# Helical side chains on a Peptidase S1 domain-containing protein

The surface covered by the binder is a largely nonpolar strip of the target, running along the strand residues Ile31 to Thr35 and on to Trp39. Loops border it: Pro26 to Glu29 on one side, Ala36 and Gly37 on another, with Leu9 and the chain end, Lys69 and Leu70, close by. The target is a Peptidase S1 domain-containing protein from Eubacteriales.

Target sequence: MIGWGTATLGNPSMKKCAFCKYWYDPTCEMIAPSTAGRWKYKMGVKRPCRLKKNVEMKSSISCSNFECKL

The binder is a 94-residue helical miniprotein that meets this strip with its third and fourth helices.

Starting design, the first reference: GDEDDEAIVERIAREIARAARTGDRRAARRLLRSLDDRLARLLARYFTREAYRLAARAASSSGSSRRRRREILQIALSFWQIARLILRYLEALQ

Co-folded model of the target and the binder:
């Protein structure tokens, strides 16, 4: 089941693959602004990560190589 | 040069935002069709960054009315939608 999770701007909770420039989401369809100061992301989605030889990563995974695409 | 690109991006971004605010879909489509891929990517980045900044401003506006914060967030959402429209356009060209 795919639902939406939330993350707070400027908080470590944003350091997820869904917000990472290397995680495949060229039209940014897996994230969106939600309420003031919060963004949402689709949980449970797997997409390739360019830094991990295109191994599929869940949208919610944290990674030390995270670089925010926002 | 890069300085020329920044000026062009800002000018075009203002025109796209104006067209979106007034509901002028024809003007918005003309502007998008005039973009090469490089310029379109710069514009998508511009609107993404502006959406992020406005969403953060809406969160940090202590003392602002609930109406004012909602207005700022609506602008952020509008810019986010413009960024995604440009990205979808670029994806469709591939």
């Amino acid at each position: 089941m795919i639902g939406w999770g939330t993350a707070t701007l400027g908080n470590p909770s944003m350091k997820k693959c869904a917000f990472c420039k290397y995680w495949y989401d060229p039209t940014c369809e897996m994230i969106a602004p939600s309420t003031a100061g919060r963004w949402k992301y689709k949980m449970g989605v797997k997409r390739p990560c360019r830094l991990k030889k295109n191994v599929e990563m869940k949208s919610s995974i944290s990674c030390s190589n995270f670089e925010c695409k926002l | 040069g890069d300085e020329d690109d920044e000026a062009i991006v800002e000018r075009i971004a203002r025109e796209i935002a104006r067209a979106a605010r007034t509901g002028d879909r024809r003007a918005a489509r003309r502007l998008l069709r005039s973009l090469d891929d490089r310029l379109a990517r710069l514009l998508a980045r511009y609107f993404t960054r502006e959406a992020y900044r406005l969403a953060a401003r809406a969160a940090s506006s202590s003392g602002s009315s609930r109406r004012r914060r909602r207005e700022i967030l609506q602008i952020a959402l509008s810019f986010w939608q413009i960024a995604r429209l440009i990205l979808r356009y670029l994806e469709a060209l591939q």

No binding was measured here; every structure, contact and outcome below is computed by a structure prediction model. Each design is compared with the reference, meaning the best design so far, and replaces it only if it is predicted to be better.

## 1. W80F + L87A

In this model, W80F + L87A appears to leave the binder much worse at binding the target, so the starting design remains the reference. Both positions lie on helix 4. In the reference, the binder's Trp80 is the broadest contact, covering the target's Cys28, Ile31, Ala32, Pro33, Trp39 and Leu70, while Leu87 sits against Thr27 and Cys28. The edited complex has no reliable placement, so its new contacts cannot be read. Both edits remove nonpolar surface, which may weaken the packing, but the pair does not show which one matters.

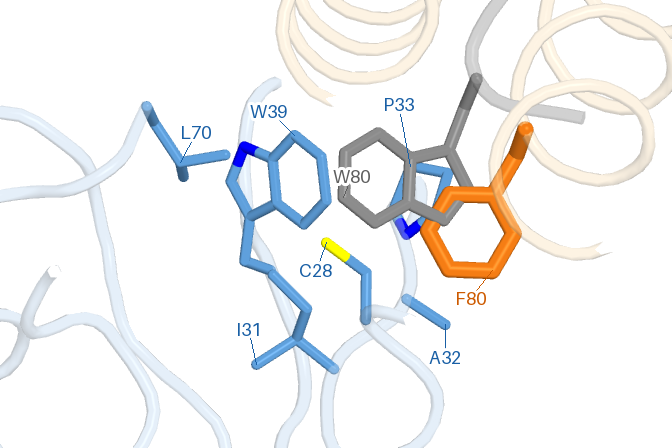
Close-up of W80F, with the old side chain in gray, the new one in orange and the target's residues, including Ile31, Pro33 and Trp39, in blue. Only one of the repeated predictions is pictured each time, with dashes for its possible hydrogen bonds; the text goes by what most predictions agree on, which may be fewer bonds.

## 2. Y52V

For Y52V, the predicted call is that the edit enhances binding, and the edited design becomes the reference. Position 52 is on helix 3, where the binder's Tyr52 rests on the target's Leu9 and Leu70. Val52 keeps Leu70, gives up Leu9 and reaches Trp39 instead. A plausible reason is that a small, wholly nonpolar side chain suits these greasy neighbors better than a large ring carrying a hydroxyl.

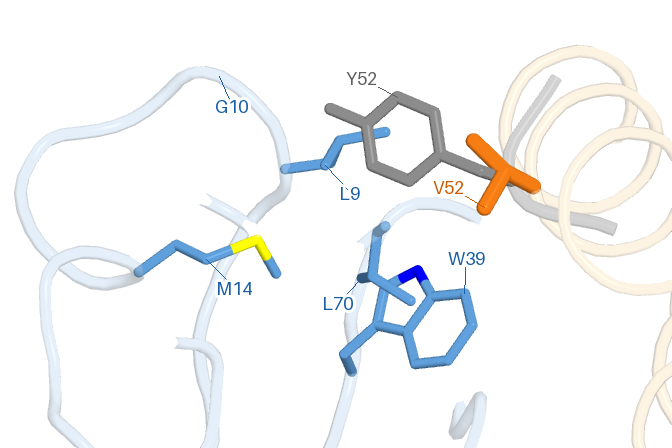
Close-up of Y52V beside the target's Leu9, Trp39 and Leu70.

## 3. T48L + W80Q

Predicted affinity for the T48L + W80Q variant goes down sharply, and the reference stays as it is. In that reference, the binder's Thr48, on helix 3, touches the target's Leu70. Trp80 fills its broad nonpolar site and also hydrogen-bonds to the backbone of Ile31. With both edits the model finds no dependable arrangement of the two chains. Gln80 would put a polar group where the surroundings are mostly nonpolar, a likely source of trouble, although T48L changes at the same time and its share is unknown.

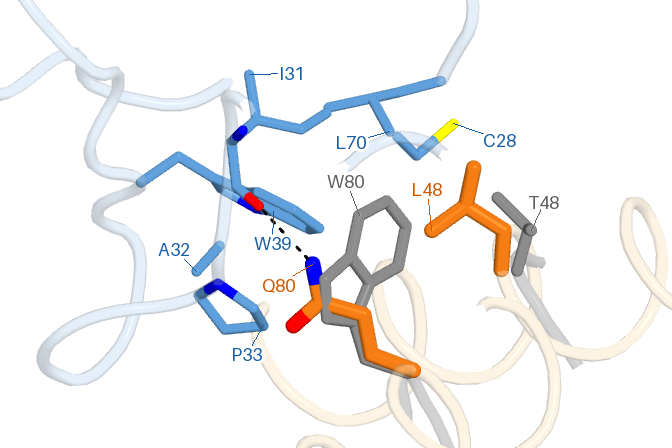
Close-up of W80Q and T48L with the target's Cys28, Ile31, Pro33, Trp39 and Leu70.

## 4. L77V + W80F

From what the model says, L77V + W80F likely enhances binding, and both edits are carried forward. On helix 4, Val77 keeps the contact that Leu77 made with the target's Pro33. Phe80 still covers Cys28, Ile31, Ala32, Pro33 and Trp39, but loses Leu70 and the hydrogen bond to the backbone of Ile31. Elsewhere on the binder, Arg84 now hydrogen-bonds to that backbone, Val52 touches Leu9 and Leu73 touches Ser34. The smaller aromatic ring seems to keep the essential nonpolar cover, though the gain belongs to the pair and cannot be divided between them.

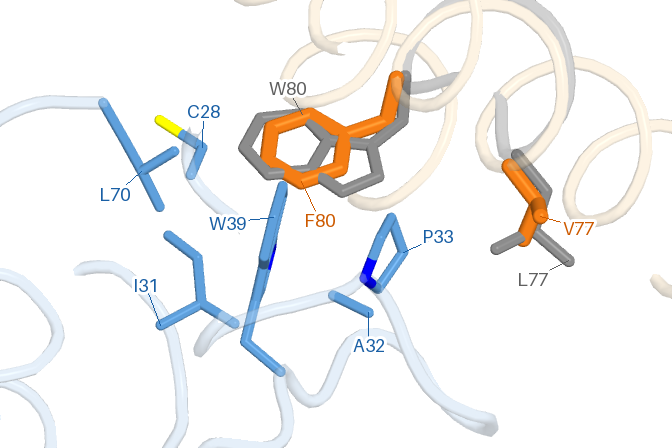
Close-up of W80F and L77V with the target's Ile31, Ala32, Pro33, Trp39 and Leu70.

## 5. T48F + F80N

In this model, T48F + F80N appears to leave the binder much worse at binding the target, and neither edit is kept. The reference has Thr48 against the target's Leu70 and Phe80 across Cys28, Ile31, Ala32, Pro33 and Trp39. Once both are replaced, the predicted complex is too uncertain for contacts to be assigned. Asn80 is small and polar, a poor match for that nonpolar patch, so it may be the larger problem. The bulkier Phe48 cannot be cleared, however, since the two were changed together.

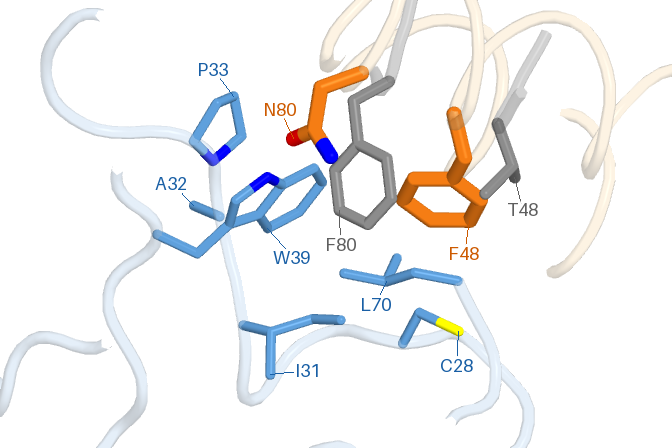
Close-up of F80N and T48F with the target's Cys28, Ile31, Pro33, Trp39 and Leu70.

## 6. R45K + L87F

For R45K + L87F, the predicted call is that the pair reduces binding, and the reference is unchanged. The binder's Arg45, on helix 3, hydrogen-bonds to the backbone of the target's Lys69; Lys45 holds no lasting contact there, even though it carries the same positive charge. On helix 4, Phe87 touches Thr27 and Cys28 just as Leu87 did. The lost hydrogen bond is the clearest visible difference and may account for the decline, but a poorer fit of the larger ring at position 87 is also possible.

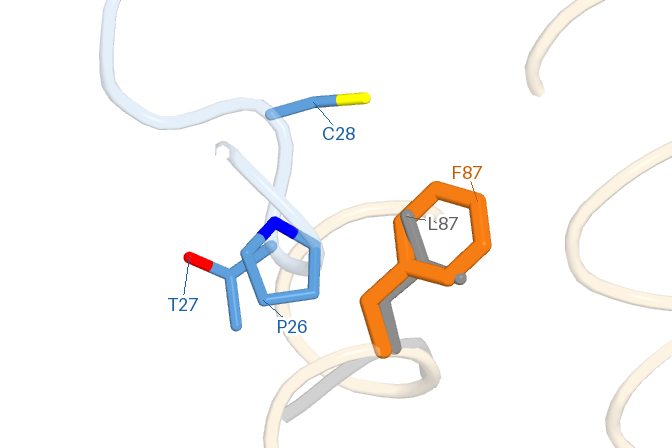
Close-up of L87F with the target's Pro26, Thr27 and Cys28.

## 7. A44I + A55Q

Predicted affinity for the A44I + A55Q variant goes down, so the reference stands. Position 44, on helix 3, has no steady contact with the target before or after the edit. Further along that helix, Ala55 only grazes Gly37 and Trp39, whereas Gln55 touches Pro33, Gly37 and Trp39 and hydrogen-bonds to the backbone of Ser34, Thr35, Gly37 and Arg38. The backbone of residue 55 also hydrogen-bonds with that of Gly37. Meanwhile, Arg45 loses its hydrogen bond to the backbone of Lys69, and Leu73 exchanges Ser34 for Ala36. More contacts therefore accompany a worse prediction. The loss at Arg45 may contribute, but the contacts do not settle the matter.

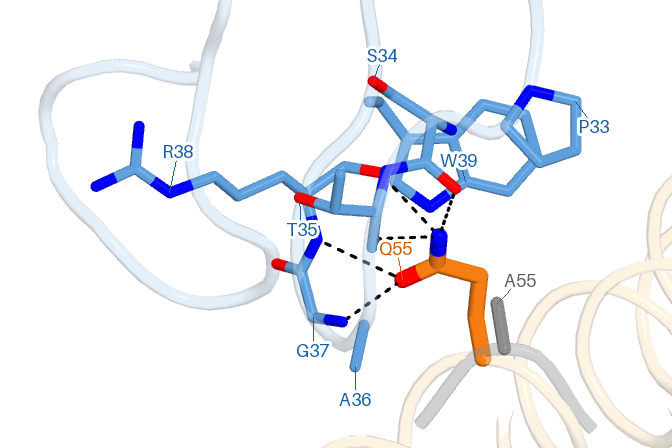
Close-up of A55Q with the target's Pro33, Ser34, Thr35, Gly37, Arg38 and Trp39.

## 8. R45Y + R84H

From what the model says, R45Y + R84H likely diminishes binding by a wide margin, and the reference is retained. Its two arginines both hydrogen-bond to target backbone: Arg45 to Lys69, and Arg84, on helix 4, to Cys28 and Ile31. Arg84 also lies against Cys28. No trustworthy pose emerges for the edited design. Tyrosine and histidine are both shorter than arginine and may not reach the same backbone groups, but the effects of the two edits cannot be separated.

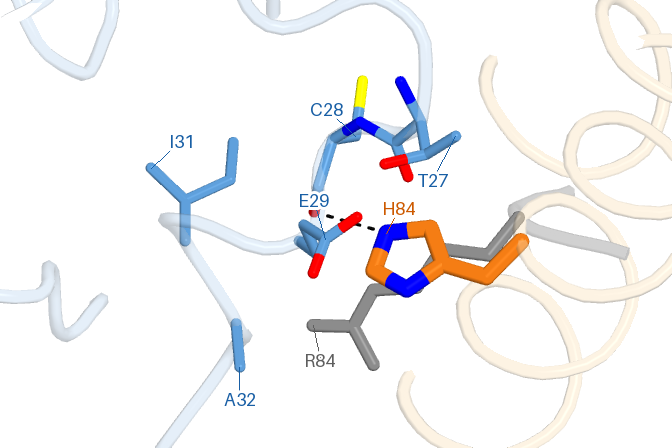
Close-up of R84H with the target's Thr27, Cys28, Glu29 and Ile31.

## 9. R45E + R84Y

In this model, R45E + R84Y appears to leave the binder much worse at binding the target, and the reference does not change. The same two backbone-bonding arginines are replaced, and again the model cannot place the binder with confidence. Glu45 reverses the charge next to the backbone of Lys69, while Tyr84 puts an aromatic ring where a flexible, charged chain had met Cys28 and Ile31. Either change could be harmful, and the pair leaves open which one is.

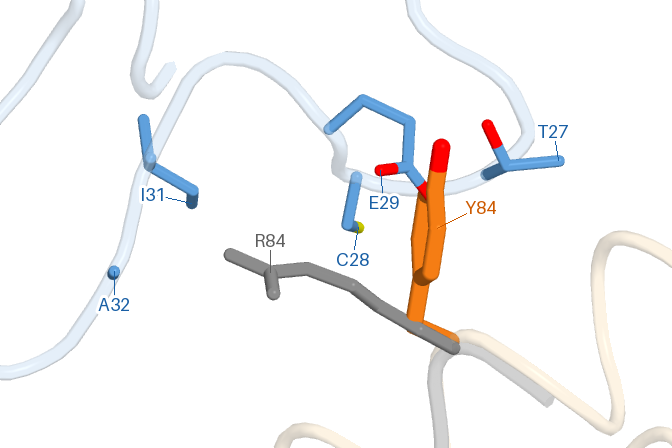
Close-up of R84Y, laid onto the earlier design's pose, with the target's Thr27, Cys28, Glu29 and Ile31.

## 10. R84M + L87K

For R84M + L87K, the predicted call is that the pair strongly reduces binding, and the reference holds. These helix 4 neighbors work differently: the binder's Arg84 hydrogen-bonds to the backbone of Cys28 and Ile31, and Leu87 gives nonpolar cover to Thr27 and Cys28. The edits nearly swap those characters, making 84 nonpolar and 87 charged. The predicted interface no longer resolves. Met84 cannot form Arg84's side-chain hydrogen bonds, and Lys87 brings charge to a nonpolar contact, so both may contribute.

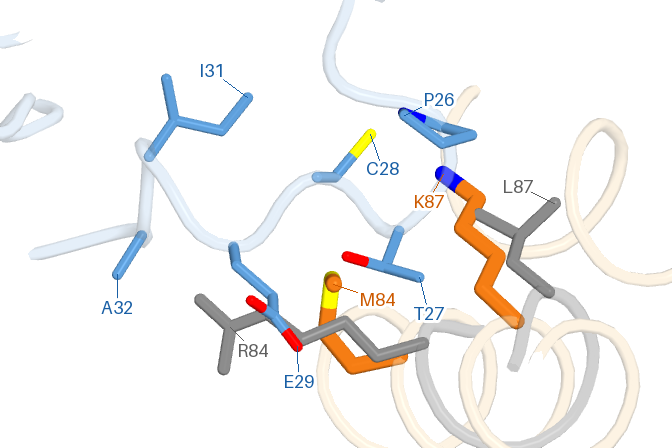
Close-up of R84M and L87K with the target's Pro26, Thr27, Cys28, Glu29 and Ile31.

## 11. R69S + L73S

Predicted affinity for the R69S + L73S variant goes up, and this design becomes the reference. Both positions are on helix 4. Arg69 has no steady partner on the target, and Ser69 merely brushes Ala36. Leu73 rests on Ser34 and Thr35; Ser73 makes only slight contact with Ser34, Thr35, Ala36 and Gly37. On helix 3, Ala55 now sits more firmly against Gly37 and Trp39. Small side chains may allow that closer approach, but the contacts explain the gain only in part, and it belongs to the two edits together.

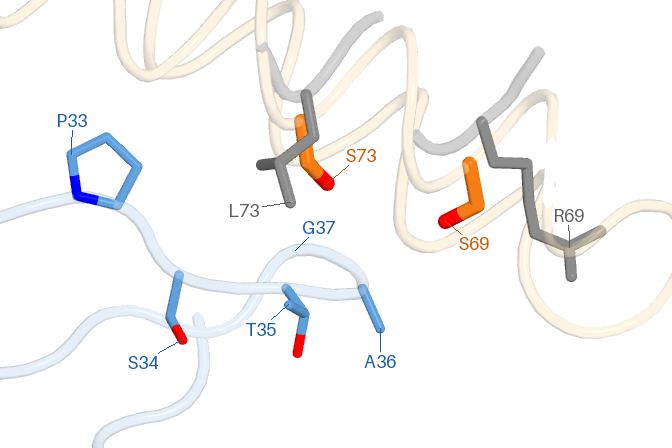
Close-up of L73S and R69S with the target's Ser34, Thr35, Ala36 and Gly37.

## 12. R84Q

From what the model says, R84Q likely has no effect on binding, so the reference keeps Arg84. Gln84 preserves the hydrogen bonds to the backbone of the target's Cys28 and Ile31, and its packing moves from Glu29 to Cys28. Here the edit stands alone, which suggests that hydrogen-bonding ability at this position matters more than positive charge.

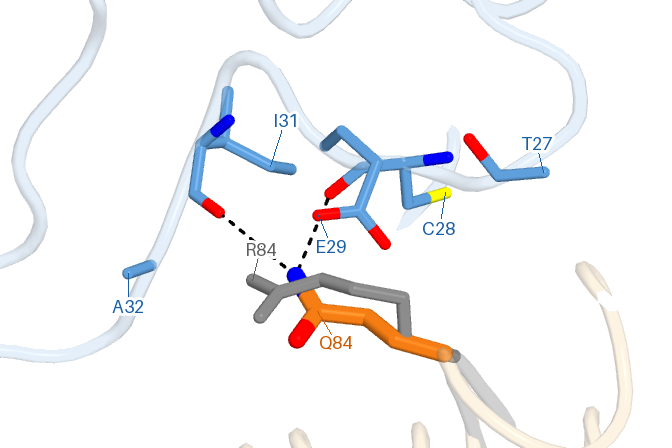
Close-up of R84Q with the target's Cys28, Glu29 and Ile31.

## 13. L87A

In this model, L87A appears to leave the binder much worse at binding the target, and the reference remains in place. Ala87 keeps Thr27 but loses Cys28. Other contacts shift too: Arg45 loses its hydrogen bond to the backbone of Lys69, Arg84 loses the one to Cys28, and Ala55 leaves Trp39, though its backbone now hydrogen-bonds with that of Gly37. As the only edit, L87A ties the predicted loss to this position. The likely reason is that alanine is too small to fill the space leucine occupies.

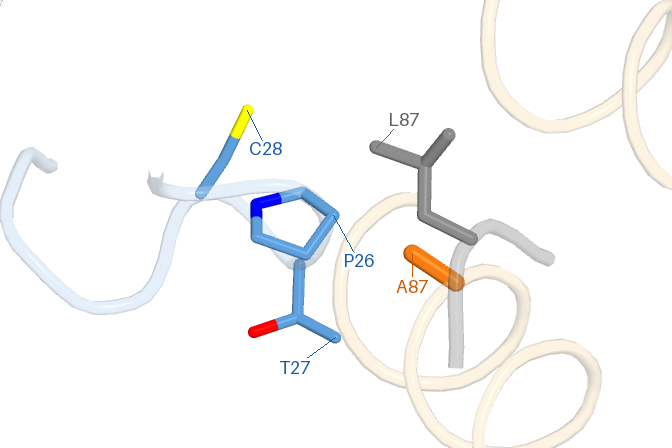
Close-up of L87A with the target's Pro26, Thr27 and Cys28.

## 14. R84Y + L87R

For R84Y + L87R, the predicted call is that the pair greatly reduces binding, and the reference is kept. Arg84's hydrogen bonds to the backbone of the target's Cys28 and Ile31 and Leu87's contacts with Thr27 and Cys28 are both put at risk, and the model offers no settled pose to show what replaces them. Arg87 places a charge where a nonpolar side chain had been, a probable handicap, while the contribution of Tyr84 stays unresolved.

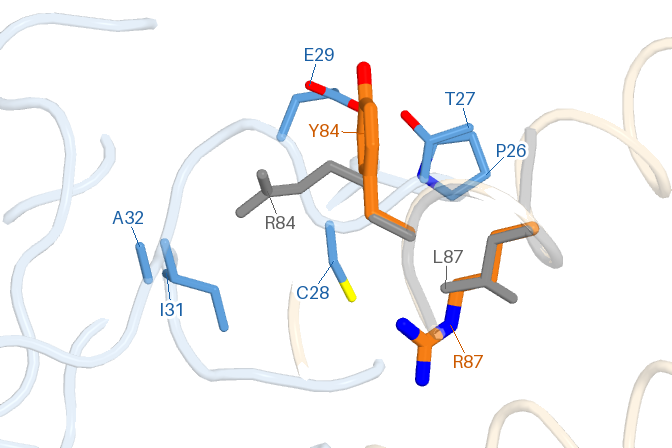
Close-up of R84Y and L87R, laid onto the earlier design's pose, with the target's Thr27, Cys28, Glu29 and Ile31.

## 15. A55I

Predicted affinity for the A55I variant stays about the same, so the reference keeps Ala55. On helix 3, Ile55 retains the contacts with the target's Gly37 and Trp39 and adds Pro33. The extra nonpolar surface is tolerated but brings no predicted benefit, and the contacts do not show what offsets it.

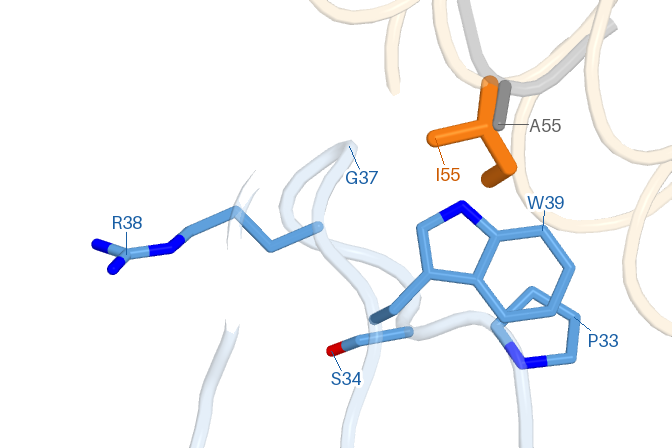
Close-up of A55I with the target's Pro33, Gly37 and Trp39.

## 16. L87I

From what the model says, L87I likely diminishes binding severely, and the reference is unchanged. Leucine and isoleucine are equally nonpolar and contain the same number of atoms, yet with Ile87 the model reaches no confident placement against Thr27 and Cys28. Since only the branching of the side chain differs, its shape may matter here as well as its size.

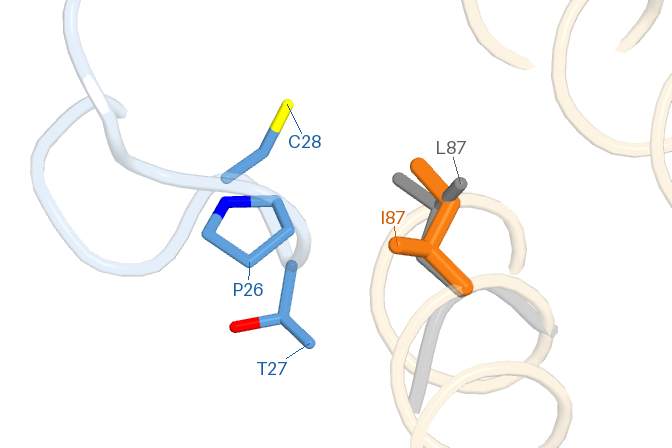
Close-up of L87I, laid onto the earlier design's pose, with the target's Pro26, Thr27 and Cys28.

## The final design and what this target wants

The best design overall is the one reached with R69S + L73S, which also carries Y52V, L77V and W80F. It is predicted to bind far better than the starting design, with a confidently modelled interface.

Final design: GDEDDEAIVERIAREIARAARTGDRRAARRLLRSLDDRLARLLARYFTREAVRLAARAASSSGSSRRRSREISQIAVSFFQIARLILRYLEALQ

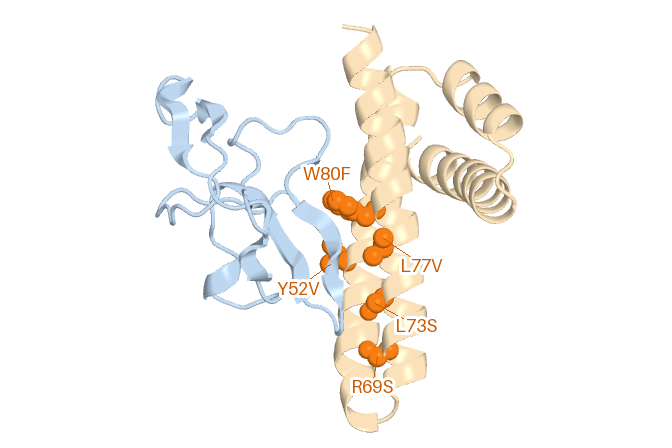
The whole final complex, with the target in pale blue, the binder in pale orange and the side chains that differ from the start shown as orange spheres.

The predictions favor a nonpolar core on helix 4. At position 80 they favor an aromatic side chain over Cys28, Ile31, Ala32, Pro33 and Trp39: phenylalanine serves well in the final design, and both designs with a polar residue there fare far worse, though each carried a second edit. Position 87 is the most demanding. Leucine against Thr27 and Cys28 is favored, alanine and isoleucine are each predicted to be much worse on their own, and phenylalanine, lysine and arginine appear only in losing pairs.

Position 84 calls for a side chain that can hydrogen-bond to the backbone of Cys28 and Ile31. Arginine and glutamine are predicted to be equivalent, while histidine, tyrosine and methionine fail only in company. Arg45, bonded to the backbone of Lys69, is best kept, with the caution that it was never changed alone.

Near Leu70 and Trp39, a compact nonpolar residue such as Val52 is favored over tyrosine. Around Ala36 and Gly37, small side chains at 55, 69 and 73 suffice, and added bulk or extra hydrogen bonds at 55 bring no predicted gain. What to avoid, then, is polarity at 80, any trimming or reshaping of Leu87, and the assumption that more contacts mean a better binder.